The target is a STAS domain-containing protein from *Streptomyces*, and the sequence below may be one domain of it. STAS domains are best known from bacterial anti-sigma factor antagonists. The binder is a 68-residue minibinder.

Target sequence: MPDSVSRPTCIVEQYTSEGSWVVVVRGDLDMDTVPALREAMERAASALPVLILDVSEVSFADSTALNLLLRIHQTTTLRIAAAPAQMLRMLEVTGTDQVLNLYPSTEQACAATTR

Starting binder sequence: SIEKLKKILDIVKQQSDDAYDIRKYLKEKLGPKSEELGEKVDKFYDEQFDYLDKLKVYLEKKIEEEEQ

Backbone model:
């Protein structure tokens, strides 16, 4: 049972689609919200082979969020859907846009047949 | 409470460990492609380490004060 009552969370929704686990997030991805997100992503990764993170409504993400995404990327097929401009700039500055699997939309991430 | 401070300190330590591991990973993946990109990764993570270290020191001091 998640301990979300006592911790801030950015998670809006989770569902499965065509064998993928989709986690939808909104707002700030930072040290306050990342712990709950990490737990949810790890659970999803243990349940299904493909994890999709819909970041379309993320307003802010920092290095804490980036490190989480890269950590999960090392151990599962992670797809990042609909990254907003601030997040894309952070990824580009660090070169991690060349590492992470980015998709323009959740629909395209769900339909993908490769990384 | 001191218990809350200790939980927050644990989170900060985990973030420091993650940052260290991810910098190494990114340097391995990107550094051979571009020395400039490797330097940008280091600069980005130097700022993160500085922040986390200051926060860790602050939290350790607060916990010590609460235990006295």
């Amino acid at each position: 049972m998640p301990d979300s009552v006592s911790r801030p969370t950015c998670i809006v929704e989770q569902y499965t689609s065509e064998g993928s686990w989709v986690v939808v997030v909104r707002g700030d991805l930072d040290m306050d919200t990342v712990p709950a997100l990490r737990e949810a992503m790890e659970r999803a990764a243990s349940a299904l082979p493909v994890l999709i993170l819909d970041v379309s409504e993320v307003s802010f993400a920092d290095s804490t969020a980036l490190n989480l995404l890269l950590r999960i990327h090392q151990t599962t097929t992670l797809r990042i859907a609909a990254a907003p401009a601030q997040m894309l700039r952070m990824l580009e500055v660090t070169g991690t846009d060349q590492v992470l699997n980015l998709y323009p939309s959740t629909e395209q991430a769900c339909a993908a047949t490769t990384r | 409470s001191i218990e809350k401070l200790k939980k927050i300190l644990d989170i900060v330590k985990q973030q420091s460990d993650d940052a260290y591991d991810i910098r190494k990973y990114l340097k391995e993946k990107l550094g051979p492609k571009s020395e400039e990109l490797g330097e940008k990764v280091d600069k980005f993570y130097d700022e993160q380490f500085d922040y986390l270290d200051k926060l860790k020191v602050y939290l350790e001091k607060k916990i010590e004060e609460e235990e006295q």

The site on the target is built mostly from two helical stretches. One runs from Ser63 to Gln74 and offers Leu66 and Leu70 as greasy surface, with Asn67 and Arg71 as polar and charged features. The other runs from Met90 to Val99, interrupted by a loop at Gly95, and adds Val93, Thr94 and Thr96. Met31, Asp32 and Pro35 complete the edge. The binder covers this with helix 1 (including Ile11 to Leu30) and helix 2 (including Phe44 to Gln48).

All structures here are models, and every binding change was judged by a structure predictor's confidence in the interface, with no lab measurement. Each variant is compared with the parent, meaning the best design so far.

**Variant 1: Y45E**

This mutation on helix 2 made the binder much less likely to bind, by the model, so the parent stayed. In the parent, Tyr45 hydrogen-bonded to the target's Asn67 and packed against it. With Glu45 the model could not settle on a binding pose, so no new contacts can be read. A likely reason is that glutamate, smaller and charged, is a poor stand-in for a large ring carrying a polar hydroxyl.

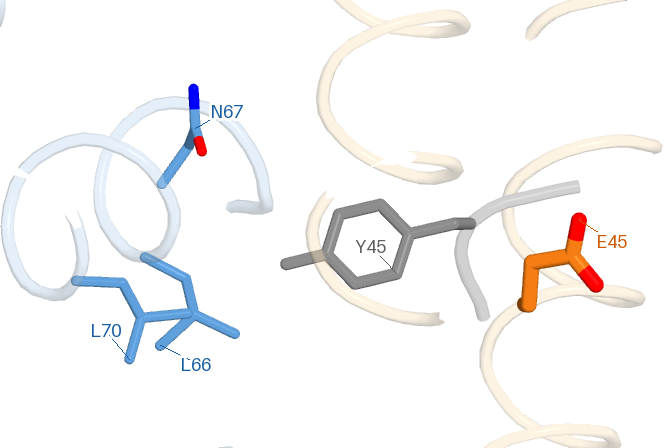
Close-up of Y45E, with the old side chain in gray, the new one in orange and the target's Leu66, Asn67 and Leu70 in blue. Each close-up shows one of several predicted models, with close polar atoms joined by dashes; the text counts only contacts that most of the models share.

**Variant 2: V12I + Y45N**

By the model, this pair was much less likely to bind than the parent, which was kept. Val12 on helix 1 had packed on the target's Met31, while Tyr45 held Asn67 by packing and a hydrogen bond. No trustworthy pose came back for either replacement. Asparagine is polar but much smaller than tyrosine, which may have cost contact at Asn67, though the pair can't be separated.

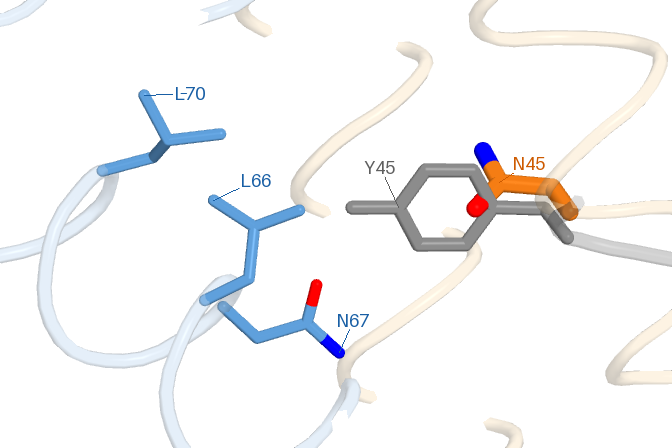
Close-up of Y45N, with the target's Leu66, Asn67 and Leu70.

**Variant 3: D18S + F44V**

The model rated this double mutant much less likely to bind, and it was dropped. Asp18, on helix 1, had formed salt bridges with the target's Arg38 and Arg71. Phe44, on helix 2, had packed on Ser63, Leu66 and Thr94. The new interface was too uncertain to read. Serine has no charge to offer the arginines and valine is smaller than phenylalanine, so either loss could have contributed.

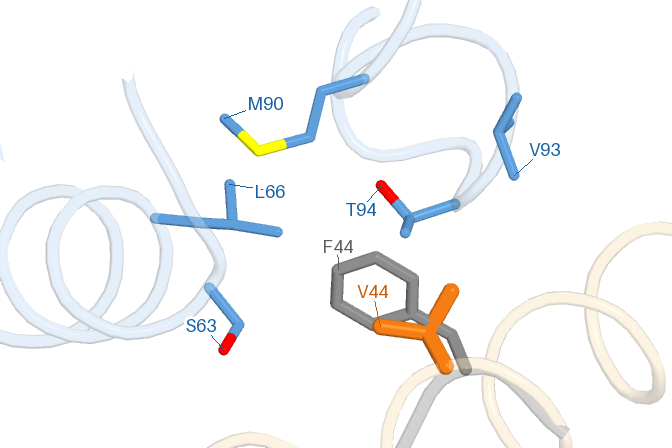
Close-up of F44V, laid onto the earlier design's pose, with the target's Ser63, Leu66, Met90, Val93 and Thr94.

**Variant 4: Q15L + Q48H**

Binding became much less likely, by the model, and the parent carried on unchanged. Gln15 on helix 1 had packed on the target's Met31 and Thr64; Gln48 on helix 2 had packed on Ser63 and hydrogen-bonded to it. The prediction gave no reliable placement for Leu15 or His48. Leucine can't hydrogen-bond through its side chain, which may suit the polar Thr64 less well, but the result belongs to the pair.

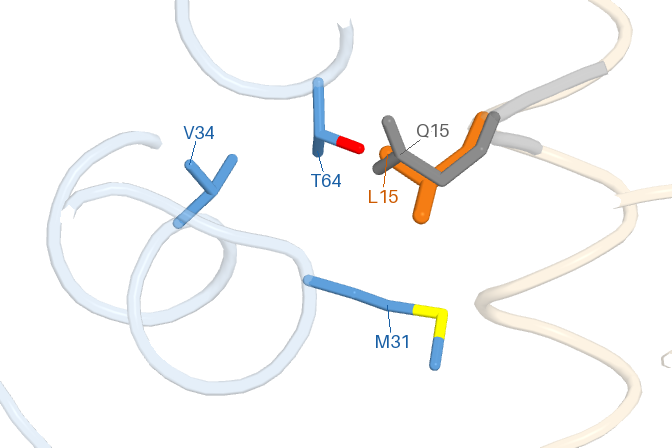
Close-up of Q15L, with the target's Met31, Val34 and Thr64.

**Variant 5: I22L + Y25S**

Here too the model saw a binder much less likely to bind, and neither mutation was kept. Both positions are on helix 1. Ile22 had packed on the target's Asn67, Leu70 and Arg71, and Tyr25 on Gln74 and Val99. The contacts after the change could not be resolved. Serine is far smaller than tyrosine, so lost packing at position 25 is a plausible cause; I22L is the milder swap, but it was not tested alone.

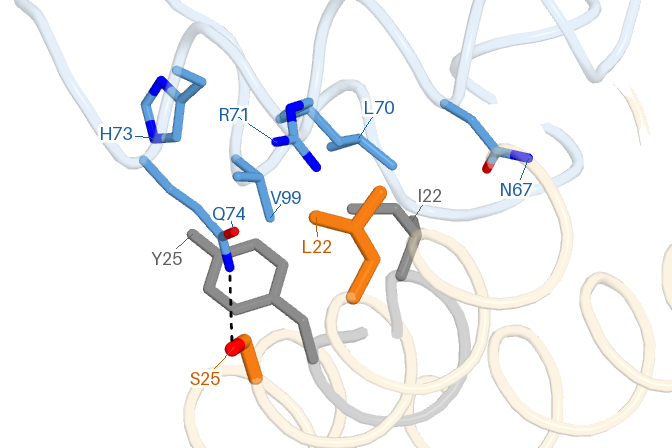
Close-up of I22L and Y25S, with the target's Asn67, Leu70, Arg71, His73, Gln74 and Val99.

**Variant 6: D18K + Q48L**

This combination was much less likely to bind, by the model, leaving the parent in place. Asp18 had bridged to the target's Arg38 and Arg71, and Gln48 had hydrogen-bonded to Ser63. No dependable pose emerged for the variant. Lysine puts a positive charge where two arginines already sit, so repulsion is a reasonable inference, while Q48L also removed a polar group.

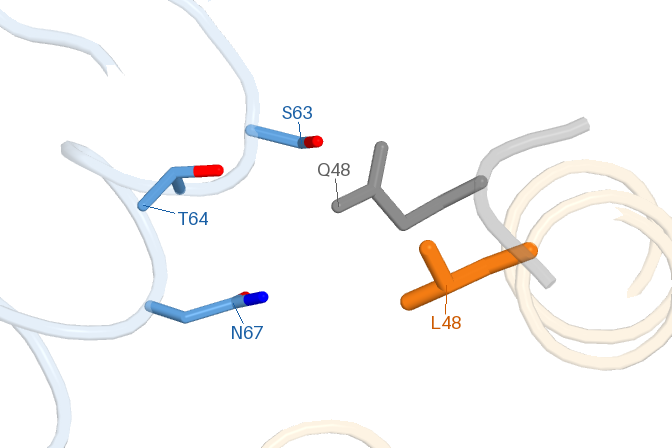
Close-up of Q48L, laid onto the earlier design's pose, with the target's Ser63, Thr64 and Asn67.

**Variant 7: L26S**

On its own, this helix 1 mutation left the design much less likely to bind, by the model, and it was rejected. Leu26 had packed on the target's Leu70 and Thr96. The model was not sure enough of the Ser26 version to show what replaced that packing. Serine is small and polar, so it probably could not fill the greasy spot beside Leu70.

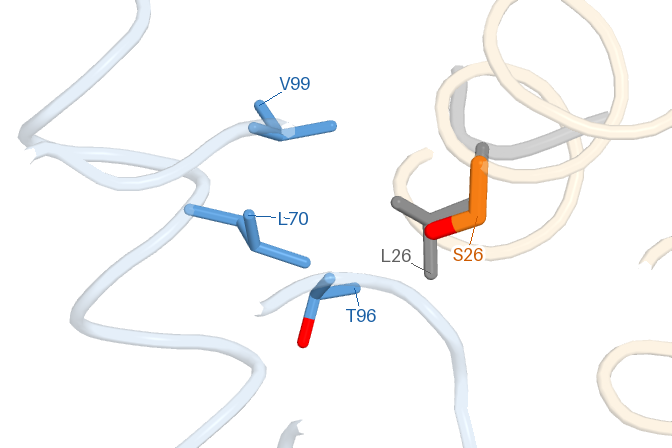
Close-up of L26S, with the target's Leu70, Thr96 and Val99.

**Variant 8: D18N**

This single mutation made binding less likely, by the model, though the drop was not among the large ones. The parent stayed. Asp18 had paired with the target's Arg38 and Arg71. Asparagine is close to aspartate in size but carries no charge, so losing the salt bridges is the natural suspect. The new pose was too uncertain to confirm it.

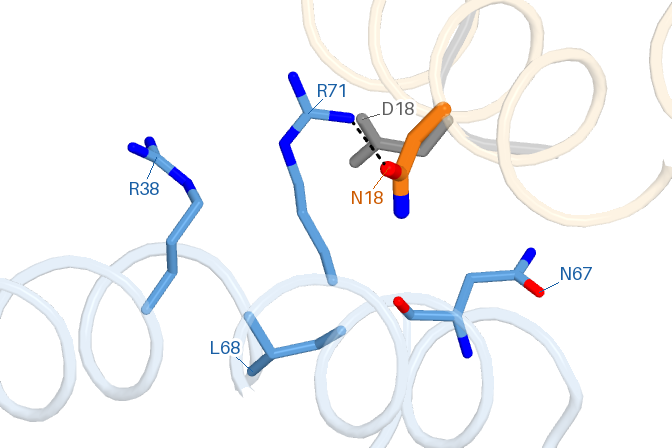
Close-up of D18N, with the target's Arg38, Asn67, Leu68 and Arg71.

**Variant 9: K40R**

By the model, this helix 2 mutation made the design more likely to bind, and it became the new parent. Lys40 had only grazed the target's Val93. In the variant, the side chain of Arg40 hydrogen-bonded to the backbone of Val93, and Gln48, unchanged itself, gained a hydrogen bond to Asn67. Arginine has more hydrogen-bonding groups than lysine, which may be why it could reach a partner here.

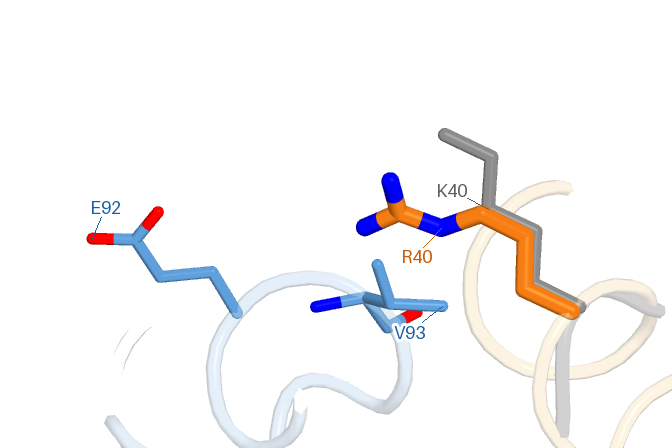
Close-up of K40R, with the target's Glu92 and Val93.

**Variant 10: Q48N**

Shortening this helix 2 side chain made the binder less likely to bind, by the model, so Gln48 was retained. The contacts don't explain why. Asn48 kept the hydrogen bonds to the target's Ser63 and Asn67, as well as the packing on Ser63. Asparagine is a little smaller than glutamine, but nothing in the listed contacts shows that this mattered.

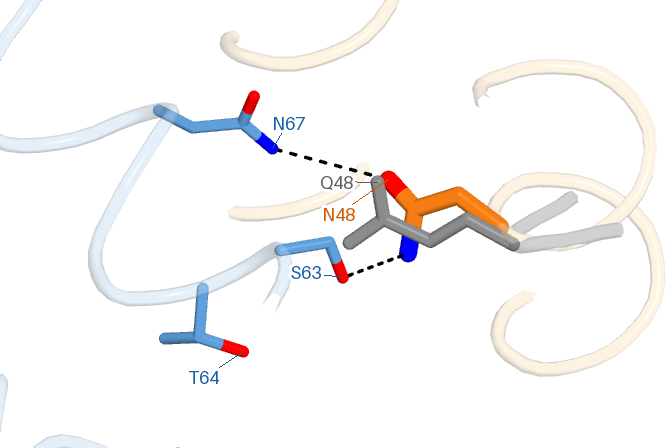
Close-up of Q48N, with the target's Ser63, Thr64 and Asn67.

**Variant 11: D18Q + F44W**

The model judged this pair less likely to bind, and the parent was unchanged. Gln18 lost the salt bridges to the target's Arg38 and Arg71 and packed on Asn67 and Arg71 instead. Trp44 gained a hydrogen bond to Ser63 and packing on Val93, but gave up packing on Leu66. Elsewhere, Ile11 lost its packing on Pro35. The missing charge at position 18 may have outweighed the gains, though the two mutations weren't separated.

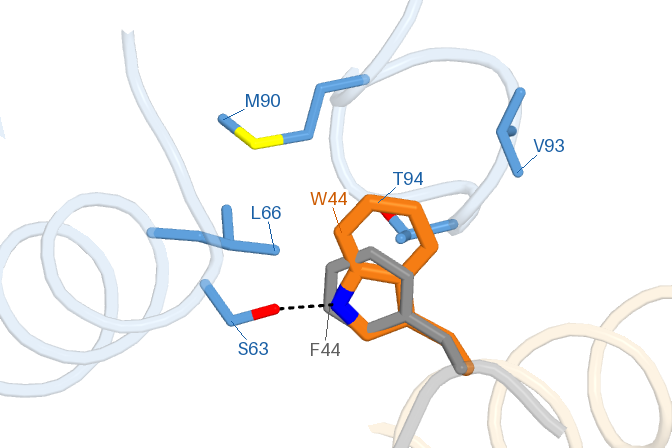
Close-up of F44W, with the target's Ser63, Leu66, Met90, Val93 and Thr94.

**Variant 12: D18N + L26Y**

Together these helix 1 mutations were much less likely to bind, by the model, and were discarded. Asp18 had bridged to the target's Arg38 and Arg71, and Leu26 had packed on Leu70 and Thr96. The predicted pose was too shaky to interpret. Asparagine removes the charge, and tyrosine is bulkier than leucine and brings a polar hydroxyl, so both changes are suspects.

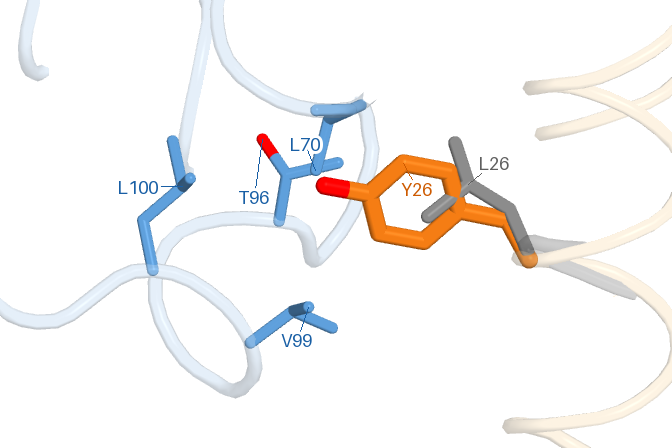
Close-up of L26Y, laid onto the earlier design's pose, with the target's Leu70, Thr96, Val99 and Leu100.

**Variant 13: Y45H**

This mutation made the design much less likely to bind, by the model, and Tyr45 was kept. This time the pose could be read. His45 merely brushed the target's Asn67, where Tyr45 had packed and hydrogen-bonded, and Gln48 lost its hydrogen bond to Ser63. Histidine is aromatic and polar but smaller than tyrosine, so reduced reach is a fair inference.

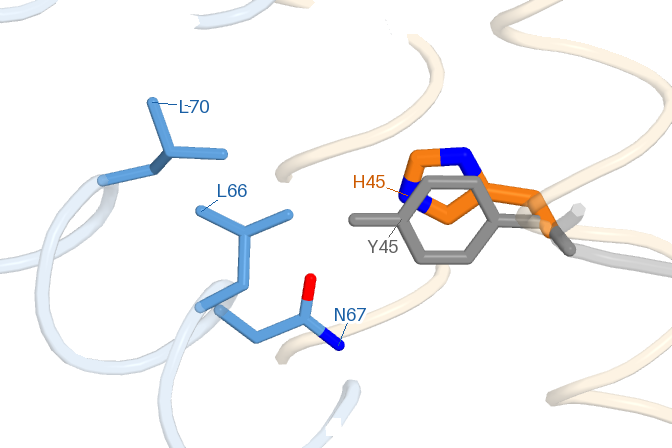
Close-up of Y45H, with the target's Leu66, Asn67 and Leu70.

**Variant 14: I11L + V41I**

The pair was more likely to bind, by the model, and both mutations were carried forward into a new parent. Leu11 on helix 1 kept its packing on the target's Pro35 but lost Met31. On helix 2, Val41 had scarcely met Thr94, whereas Ile41 packed on it. Lys29 now packed on Val99, Leu37 on Gly95, and the Arg40 side chain hydrogen-bonded to the backbone of Glu92. The larger isoleucine may have helped, but credit can't be divided.

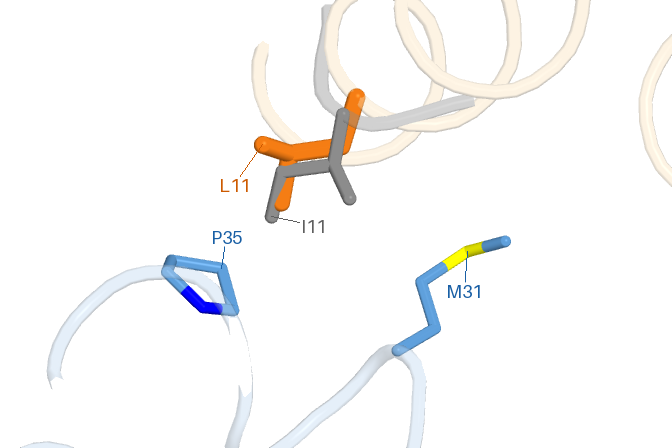
Close-up of I11L, with the target's Met31 and Pro35.

**Variant 15: V12I + L26Y**

Binding was much less likely for this helix 1 pair, by the model, and the parent held. Val12 had lightly touched the target's Met31, and Leu26 had packed on Leu70 and Thr96. No pose was firm enough to compare. The larger, more polar tyrosine may have fitted badly beside Leu70, but V12I could have contributed.

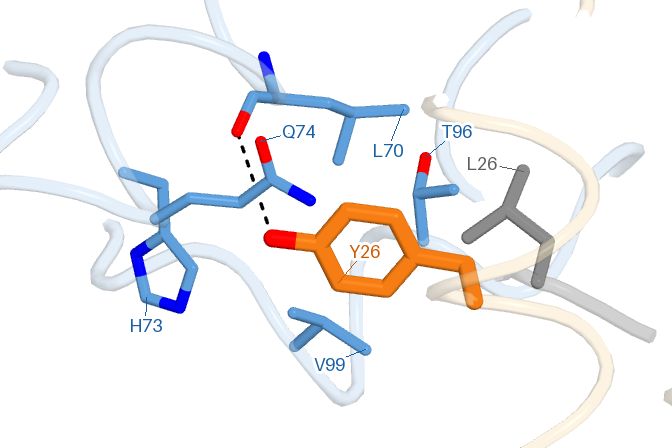
Close-up of L26Y, with the target's Leu70, His73, Gln74, Thr96 and Val99.

**Variant 16: L30F + F44I**

By the model, this variant was much less likely to bind, so it went no further. Phe30, on helix 1, kept Leu30's packing on the target's Gly95 and Val99. Ile44 only skimmed Ser63, Val93 and Thr94, where Phe44 had packed on Ser63, Leu66, Met90 and Thr94. Arg40 also lost its hydrogen bond to the Glu92 backbone, and Ile41 its packing on Thr94. The smaller side chain at 44 is the likelier culprit, judging by contacts.

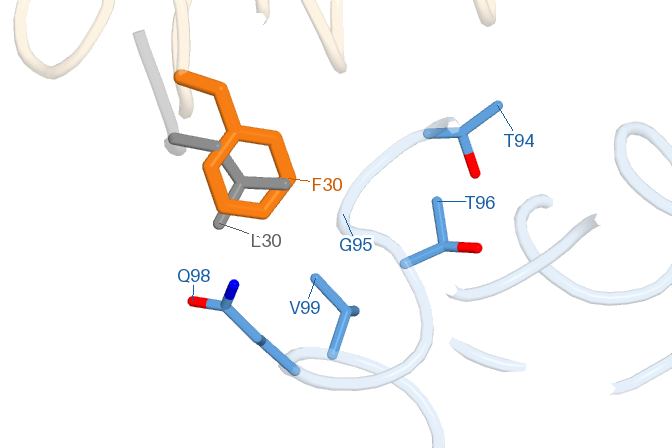
Close-up of L30F, with the target's Thr94, Gly95, Thr96, Gln98 and Val99.

**Variant 17: I8K + A19H**

These two helix 1 mutations made the design more likely to bind, by the model, and both were kept. Ile8 had no steady contact; Lys8 packed on the target's Met31 and formed a salt bridge with Asp32. Ala19 had just touched Asn67; His19 hydrogen-bonded to Ser63 and Asn67 and packed on Ser63. There were costs: Tyr25 lost Val99, Tyr45 lost its packing on Asn67, and Gln48 lost its hydrogen bond to Asn67. Opposite charges at Lys8 and Asp32 offer a plausible gain, but the pair was only tested together.

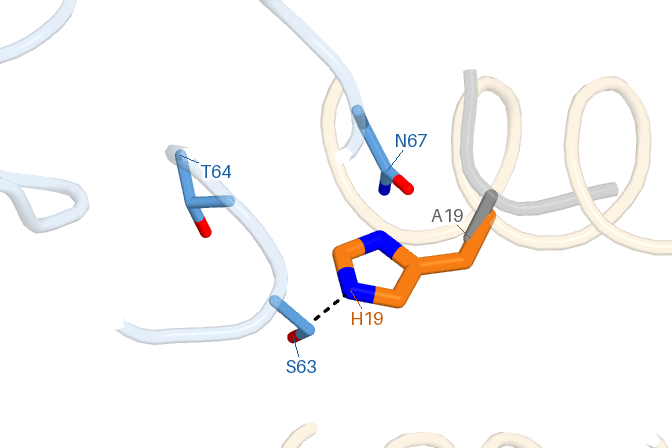
Close-up of A19H, with the target's Ser63, Thr64 and Asn67.

**Where the design ended up**

The last parent was the best design overall, carrying I8K, I11L, A19H, K40R and V41I. By the model, it was much more likely to bind than the starting design. Whether it really binds is unknown.

Final binder sequence: SIEKLKKKLDLVKQQSDDHYDIRKYLKEKLGPKSEELGERIDKFYDEQFDYLDKLKVYLEKKIEEEEQ

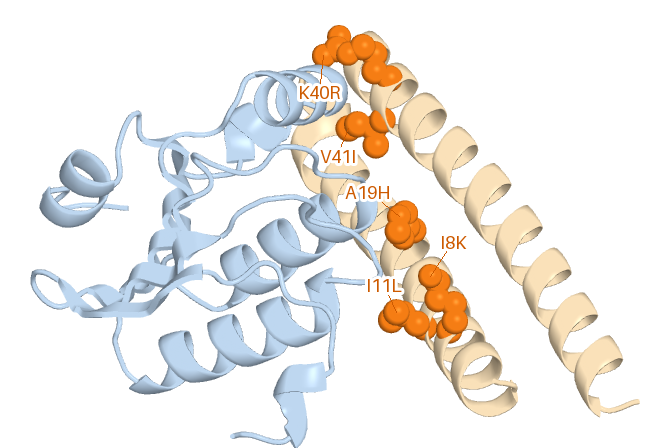
The whole final complex, with the target in pale blue, the binder in pale orange and the side chains that differ from the start as orange spheres.

**What this target wants from a binder**

The predictions favor a greasy core with polar and charged contacts around it. Position 26 should stay leucine, facing Leu70 and Thr96: serine alone was strongly disfavored, and tyrosine failed to help in two pairs. Phenylalanine at 44 looks best for Ser63, Leu66, Met90 and Thr94, since valine, isoleucine and tryptophan all appeared in disfavored variants, though always with a partner mutation.

Near Asn67, the predictions favor tyrosine at 45. Glutamate and histidine were each strongly disfavored alone, and asparagine did poorly in a pair. Glutamine at 48 is also worth keeping, even though the contacts don't show why asparagine was worse.

Arg71 calls for a negative charge at 18. Asparagine alone was disfavored, and serine, lysine and glutamine fared poorly in pairs, so avoid neutral or positive side chains there. At the edges, arginine at 40 suits the exposed backbone of Glu92 and Val93, the one gain isolated to a single mutation. Lysine at 8, near Asp32, and histidine at 19, near Ser63 and Asn67, were favored together, as were leucine at 11 and isoleucine at 41; how much each contributes remains open.